An arginine on one of the target's helices marked this site, a long, positively charged side chain amid alanines, a serine and a glycine. The target was a YbaB/EbfC family nucleoid-associated protein from Williamsia herbipolensis, possibly just one domain of it, and the binder was a 112-residue nanobody. All the structures and binding effects described here were computed, not measured.

Target sequence: MDLDAIRRSAQQEVAERLAGLAETMAEATRLREQAMSSTASAASRDGMIEIWVNATGTVIRTDLDPDTFRDRRPDELAAEITEVAQAAASIVRGQVEATLAEIRALADPGDLMGKAAALPGFDSLTTAPTPSTDPPESDRRRFR

Starting nanobody: EVQLVESGGGLVQAGGSLRLSCVASGITFSSDYLAWYRQPPGNERDWVATIHKRLPFYADSVKGRFTVSRDNAKNTLYLQMNSLEPEDTATYYCWDGDGDIWGQGTLVTVSS

Residues are numbered straight along each chain, without an antibody numbering scheme. The arginine was the target's Arg93, in a helical stretch running from Glu83 to Ala98, with Ala42 and Ala43 on a strand alongside. In the starting model, the nanobody's CDR2 loop covered the Glu83 end, CDR3 lay around Arg93, and Tyr33 of CDR1 rested on the target's Ser90. The framework joined in too: Trp47 lay against the target's Ile91, Tyr37 hydrogen-bonded to that residue's backbone, and Trp102 covered Gly94, Glu97 and Ala98.

Each variant was built from, and compared with, the parent, meaning the best design up to that point.

F57Y was predicted to be a strongly affinity-reducing change. In the parent, Phe57 of CDR2 lay on the target's Ala42, Ala43, Val84 and Ala87, a nonpolar patch where strand meets helix. Tyrosine only adds a hydroxyl to the ring, yet the variant could not be placed reliably on the target. The patch may have had neither room nor a hydrogen-bond partner for that group.

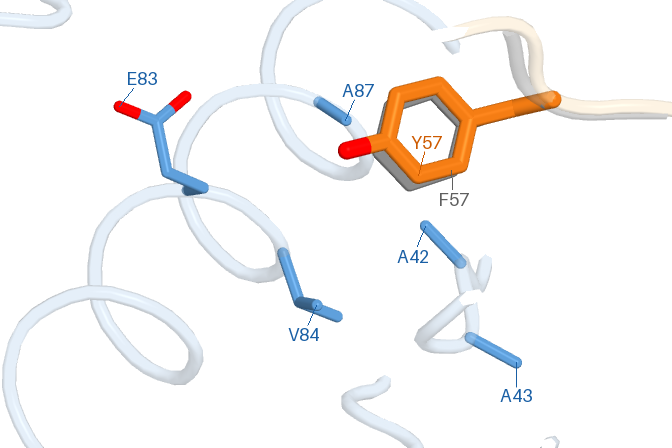
F57Y overlaid on the parent's pose, with the old side chain in gray, the new one in orange, and the target's Ala42, Ala43, Glu83, Val84 and Ala87 in blue. Each close-up shows one of several predicted models, with close polar atoms joined by dashes; a bond that most other predictions lack is treated as absent in the text.

The F57M variant was expected to bind far more weakly than the parent. Methionine kept the position hydrophobic, but no dependable model of the complex emerged. A slim, flexible chain probably could not cover the target's alanines and Val84 as a broad, rigid ring did.

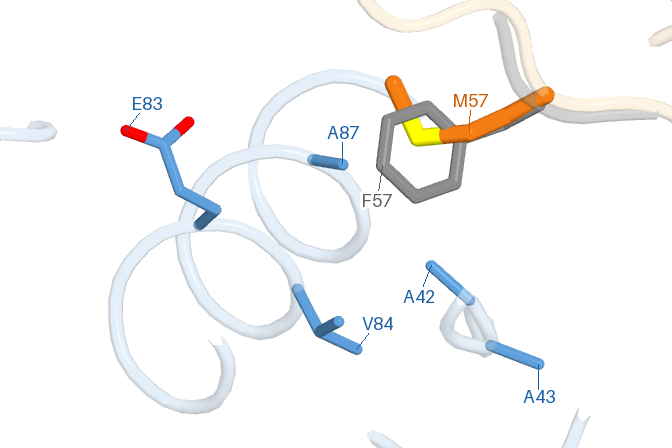
F57M on the parent's pose, beside the target's Ala42, Ala43, Val84 and Ala87.

Swapping in F57L/G97A left the nanobody a much weaker predicted binder. Leucine took away the aromatic ring, while alanine added a methyl group to Gly97 in CDR3, whose backbone had hydrogen-bonded to the target's Arg93. The binding mode became uncertain. Leucine would fit the earlier trouble at position 57, but the two changes could not be separated.

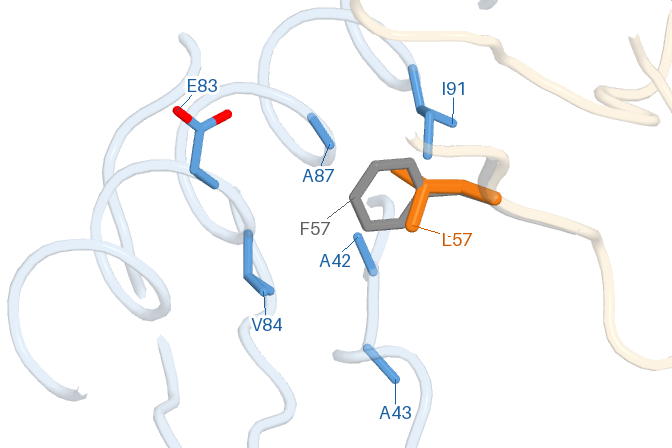
The F57L change on the parent's pose, with the target's Ala42, Ala43, Val84, Ala87 and Ile91.

Y33R/H52N sharply reduced the computed affinity. The nanobody's Tyr33 had rested on Ser90, and His52 of CDR2 on the target's Glu83, Gln86 and Ala87. Both rings gave way to polar side chains, one long and charged, the other short, and the model found no convincing placement. Losing flat surfaces against the helix was a plausible cause, though this pair alone could not show which mattered.

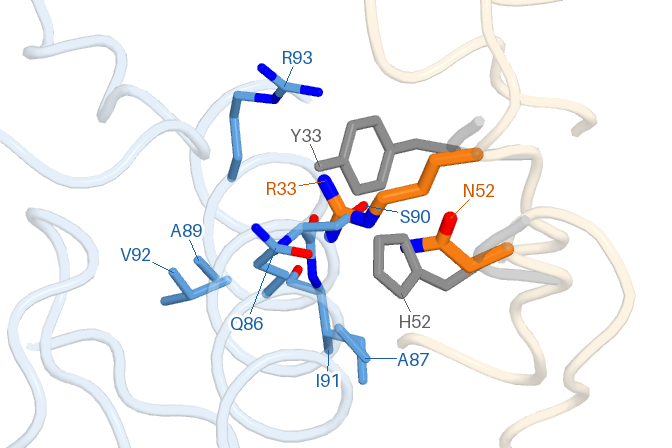
Y33R/H52N on the parent's pose, along the target's Gln86, Ala87, Ser90 and Arg93.

The L55Y variant was predicted to bind much less tightly than the parent. Tyrosine still packed against the target's Glu83, as Leu55 of CDR2 had. The losses appeared over in CDR3, where Trp95 came off the target's Ser90 and Asp100 lost its salt bridge to Arg93. The bulkier side chain may have shifted the whole nanobody, at a cost paid some distance away.

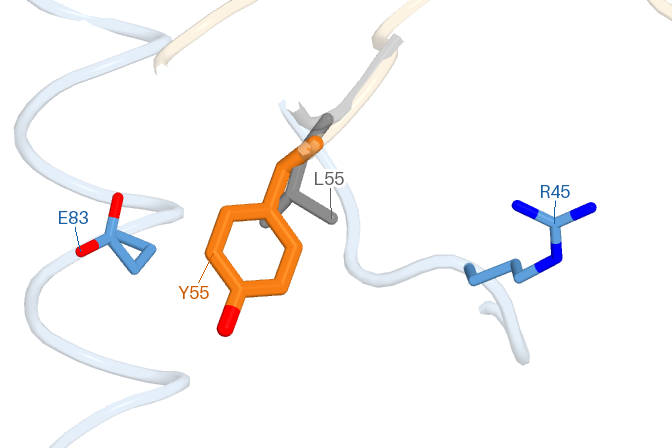
L55Y next to the target's Arg45 and Glu83.

Introducing L55E/G97V made for a far poorer binder in the prediction, with no trustworthy docking arrangement. Glutamate put a negative charge where the nanobody's leucine had touched the target's equally negative Glu83. Valine put a branched, nonpolar group where glycine had approached the target's Arg93. Either repulsion or crowding could have been responsible.

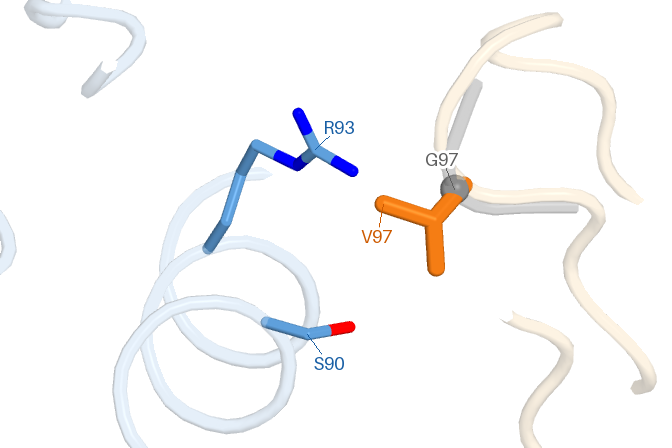
The G97V change on the parent's pose, near the target's Ser90 and Arg93.

D98N was modelled as a heavily affinity-reducing change. Asp98 in CDR3 had only grazed the target's Arg93, and asparagine is nearly the same shape, so the contacts did little to explain why the complex could no longer be modelled with confidence. One possibility was the lost negative charge, since attraction to an arginine does not require close contact.

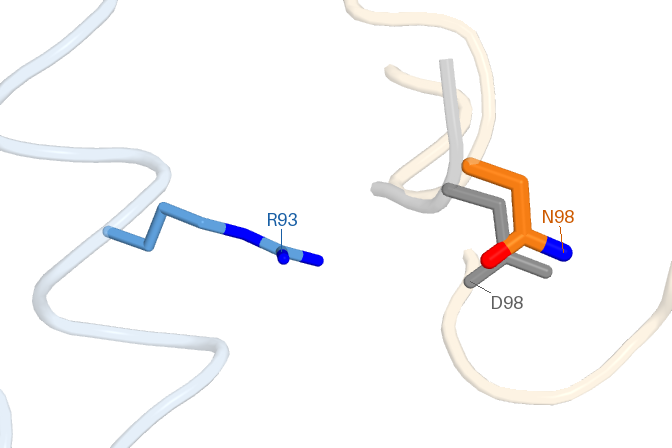
D98N on the parent's pose, with the target's Arg93.

The F57I/D100S variant was expected to fall far short of the parent in binding. Isoleucine replaced the ring on the nonpolar patch. Serine removed the CDR3 carboxylate that had formed a salt bridge with the target's Arg93, though it also removed a like charge near the target's Glu97. No reliable complex resulted, so any relief of that repulsion was apparently outweighed by one or both losses.

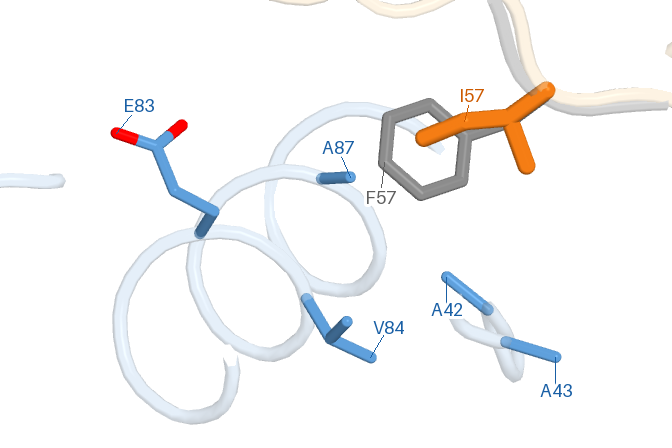
The F57I change on the parent's pose, over the target's Ala42, Ala43, Val84 and Ala87.

Swapping in W95S left a much weaker binder, according to the calculation. Trp95 of CDR3 had spread across the target's Ser90, Arg93 and Gly94. Because glycine has no side chain, it leaves a shallow stretch on a helix where a large ring can lie close to the backbone. Serine was probably far too small to fill that space, and its placement in the complex was unreliable.

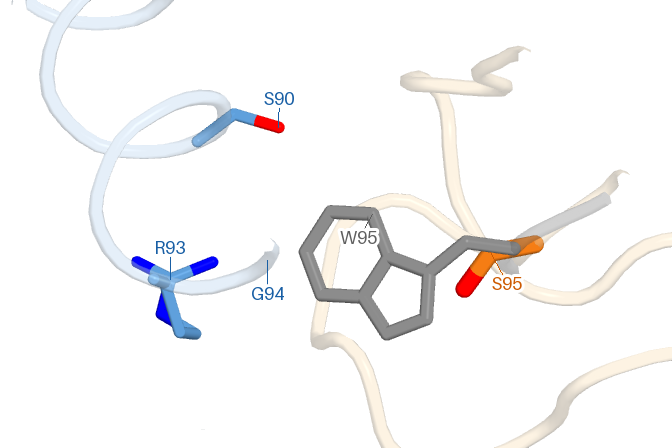
W95S with the target's Ser90, Arg93 and Gly94.

K53M/G97N was predicted to lower affinity severely. Lys53 of CDR2 had made only glancing contact with the target's Gln86, and methionine removed its charge. Asparagine brought a neutral amide to the position where the nanobody's Gly97 had bonded to Arg93 through its backbone. The model did not settle on a binding mode, leaving no clear way to assign the loss to either change.

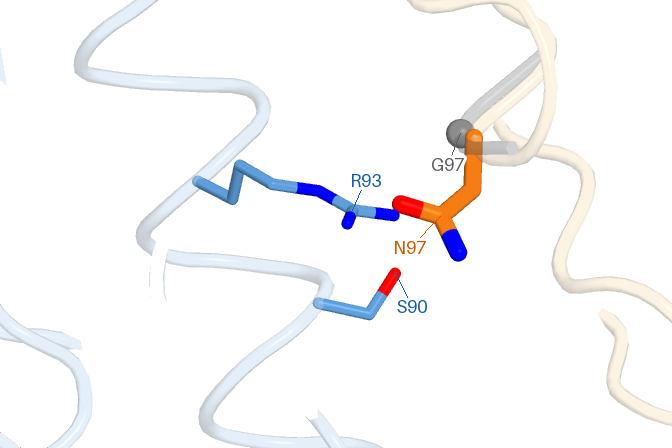
The G97N change on the parent's pose, facing the target's Ser90 and Arg93.

The L55E/F57G variant was computed to bind far more weakly than the parent, again without a credible bound structure. Glycine left nothing to cover the target's alanines and Val84, while glutamate set an acid beside its Glu83. Much gentler changes at position 57 had already cost a great deal, so this result said little about the glutamate itself.

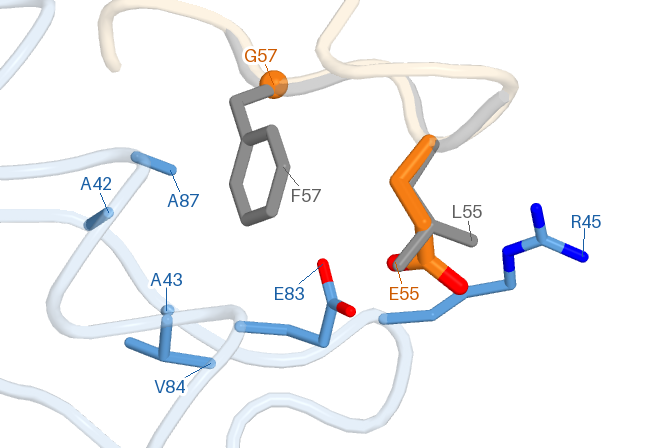
L55E/F57G on the parent's pose, with the target's Ala42, Ala43, Arg45, Glu83, Val84 and Ala87.

Putting in Y33R alone made the nanobody a much weaker predicted binder. With the tyrosine gone from the target's Ser90, the complex was once more uncertain. Arginine lacks the aromatic face, and it may also have been repelled by the target's nearby Arg93. This change was therefore enough to account for the earlier Y33R/H52N result, leaving the effect of H52N unknown.

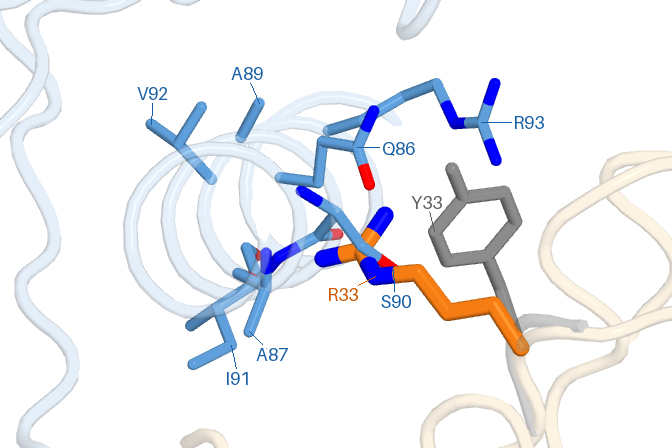
Y33R on the parent's pose, near the target's Gln86, Ala87, Ser90 and Arg93.

K53N/L55V was predicted to be an affinity-enhancing pair of changes. The nanobody's Asn53 brushed the target's Glu83, where lysine had brushed Gln86, and Val55 kept leucine's packing against Glu83. The nanobody's Phe57 now reached Glu83 as well, although its Trp95 lost touch with Ser90. Shorter side chains may have let CDR2 sit more snugly, but neither change was tested alone. Both were carried forward in the new parent.

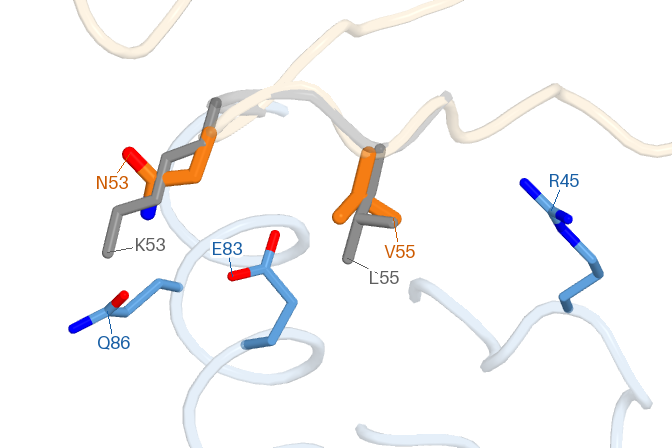
K53N/L55V with the target's Arg45, Glu83 and Gln86.

The G97D variant was expected to bind more strongly than that parent. Aspartate preserved glycine's backbone hydrogen bond to the target's Arg93 and added a salt bridge to the same residue. It also packed against Ser90 and hydrogen-bonded to it. These gains seemed to outweigh the packing lost between the nanobody's His52 and the target's Glu83 and Gln86, and between Asp100 and the target's Glu97.

Position 97 thus did not have to be glycine. Alanine, valine and asparagine all lacked the charge to pair with Arg93, but each had come with a second change and on a different parent, so they were imperfect comparisons. G97D was kept, and the parent now carried K53N/L55V/G97D.

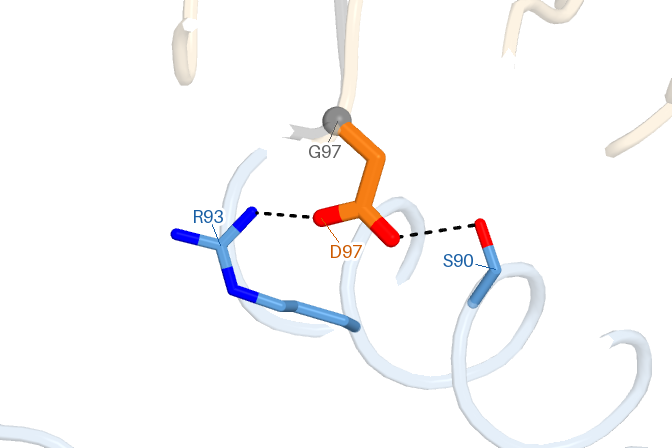
G97D beside the target's Ser90 and Arg93.

Swapping in V55S left the nanobody a weaker binder in the model. Serine traded valine's packing on the target's Glu83 for a hydrogen bond to it. Elsewhere, the nanobody's Asp97 stopped packing on Ser90 and Trp102 came off Gly94, while Asp100 regained contact with the target's Glu97. A hydrogen bond to a surface glutamate competes with water, so it may have been worth less than a compact nonpolar contact. Valine stayed.

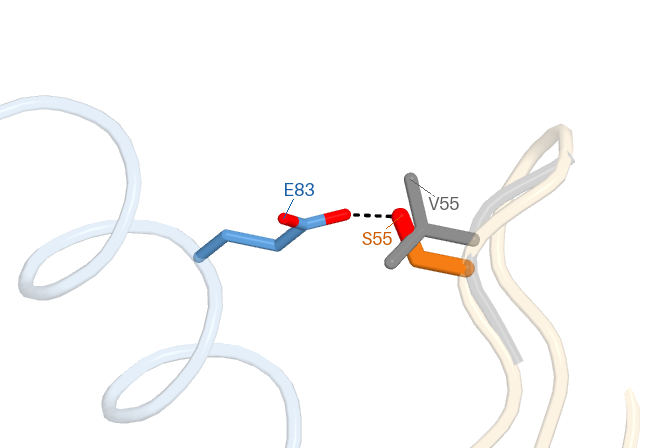
V55S next to the target's Glu83.

F57Y, now made on the updated parent, was again predicted to be a strongly affinity-reducing change. The nanobody's phenylalanine had been touching the target's Glu83 as well as Ala42, Ala43, Val84 and Ala87, and with tyrosine there was no dependable fit. Seeing the same result in both backgrounds suggested that the patch itself disfavored the hydroxyl.

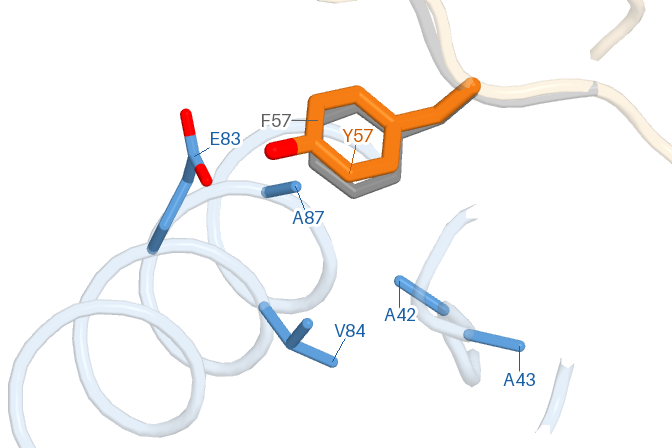
F57Y on the updated parent's pose, with the target's Ala42, Ala43, Glu83, Val84 and Ala87.

The Y33W variant was expected to bind about as well as the parent. By this stage the nanobody's Tyr33 was hydrogen-bonded to the target's Gln86 and packed on both Gln86 and Ser90. Tryptophan gave up the bond, kept the packing and extended it to Ala87, apparently an even trade. Set beside Y33R, this suggested that an aromatic face mattered more than the hydroxyl. The parent kept its tyrosine.

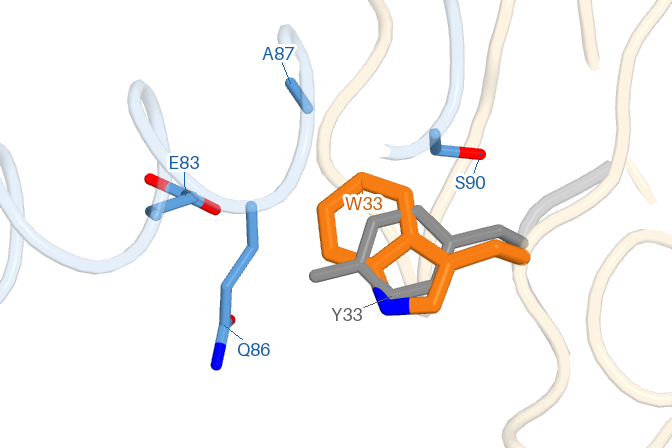
Y33W with the target's Glu83, Gln86, Ala87 and Ser90.

The best design overall was K53N/L55V/G97D. It was predicted to bind far better than the starting nanobody, and its interface was modelled with confidence.

Final sequence: EVQLVESGGGLVQAGGSLRLSCVASGITFSSDYLAWYRQPPGNERDWVATIHNRVPFYADSVKGRFTVSRDNAKNTLYLQMNSLEPEDTATYYCWDDDGDIWGQGTLVTVSS

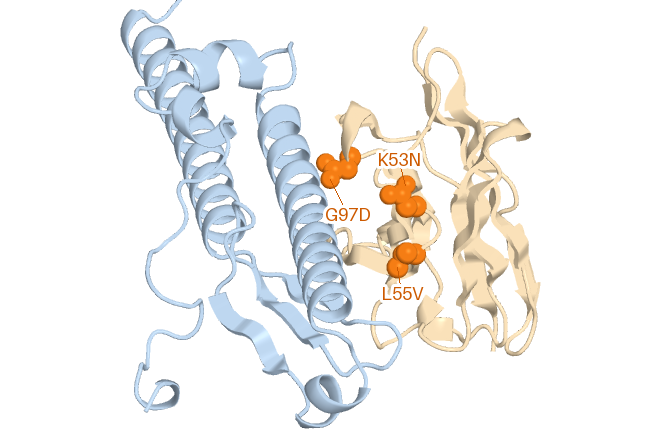
The whole final complex, with the target in pale blue, the nanobody in pale orange, and the side chains changed by K53N/L55V/G97D as orange spheres.

Taken together, the predictions favored aromatic rings along the target's helix and negative charge around its Arg93. The nanobody's position 57 wanted phenylalanine on the patch formed by Ala42, Ala43, Val84 and Ala87, and no replacement tried, alone or paired, came close. Position 95 favored tryptophan over a small polar residue against Arg93 and Gly94, and position 33 accepted tyrosine or tryptophan over Gln86 and Ser90. In CDR3, aspartate at 97 engaged both Ser90 and Arg93, with Asp100 forming another salt bridge and Asp98 best left charged.

Near the target's Glu83, the favored combination was a compact, nonpolar valine at 55 with asparagine at 53. The framework's Tyr37, Glu44, Arg45, Trp47 and Trp102 completed the interface but were never varied. What the predictions argued against was altering the ring at 57, shrinking Trp95, placing arginine at 33, neutralizing Asp98, or putting either a bulky tyrosine or a small polar serine at 55.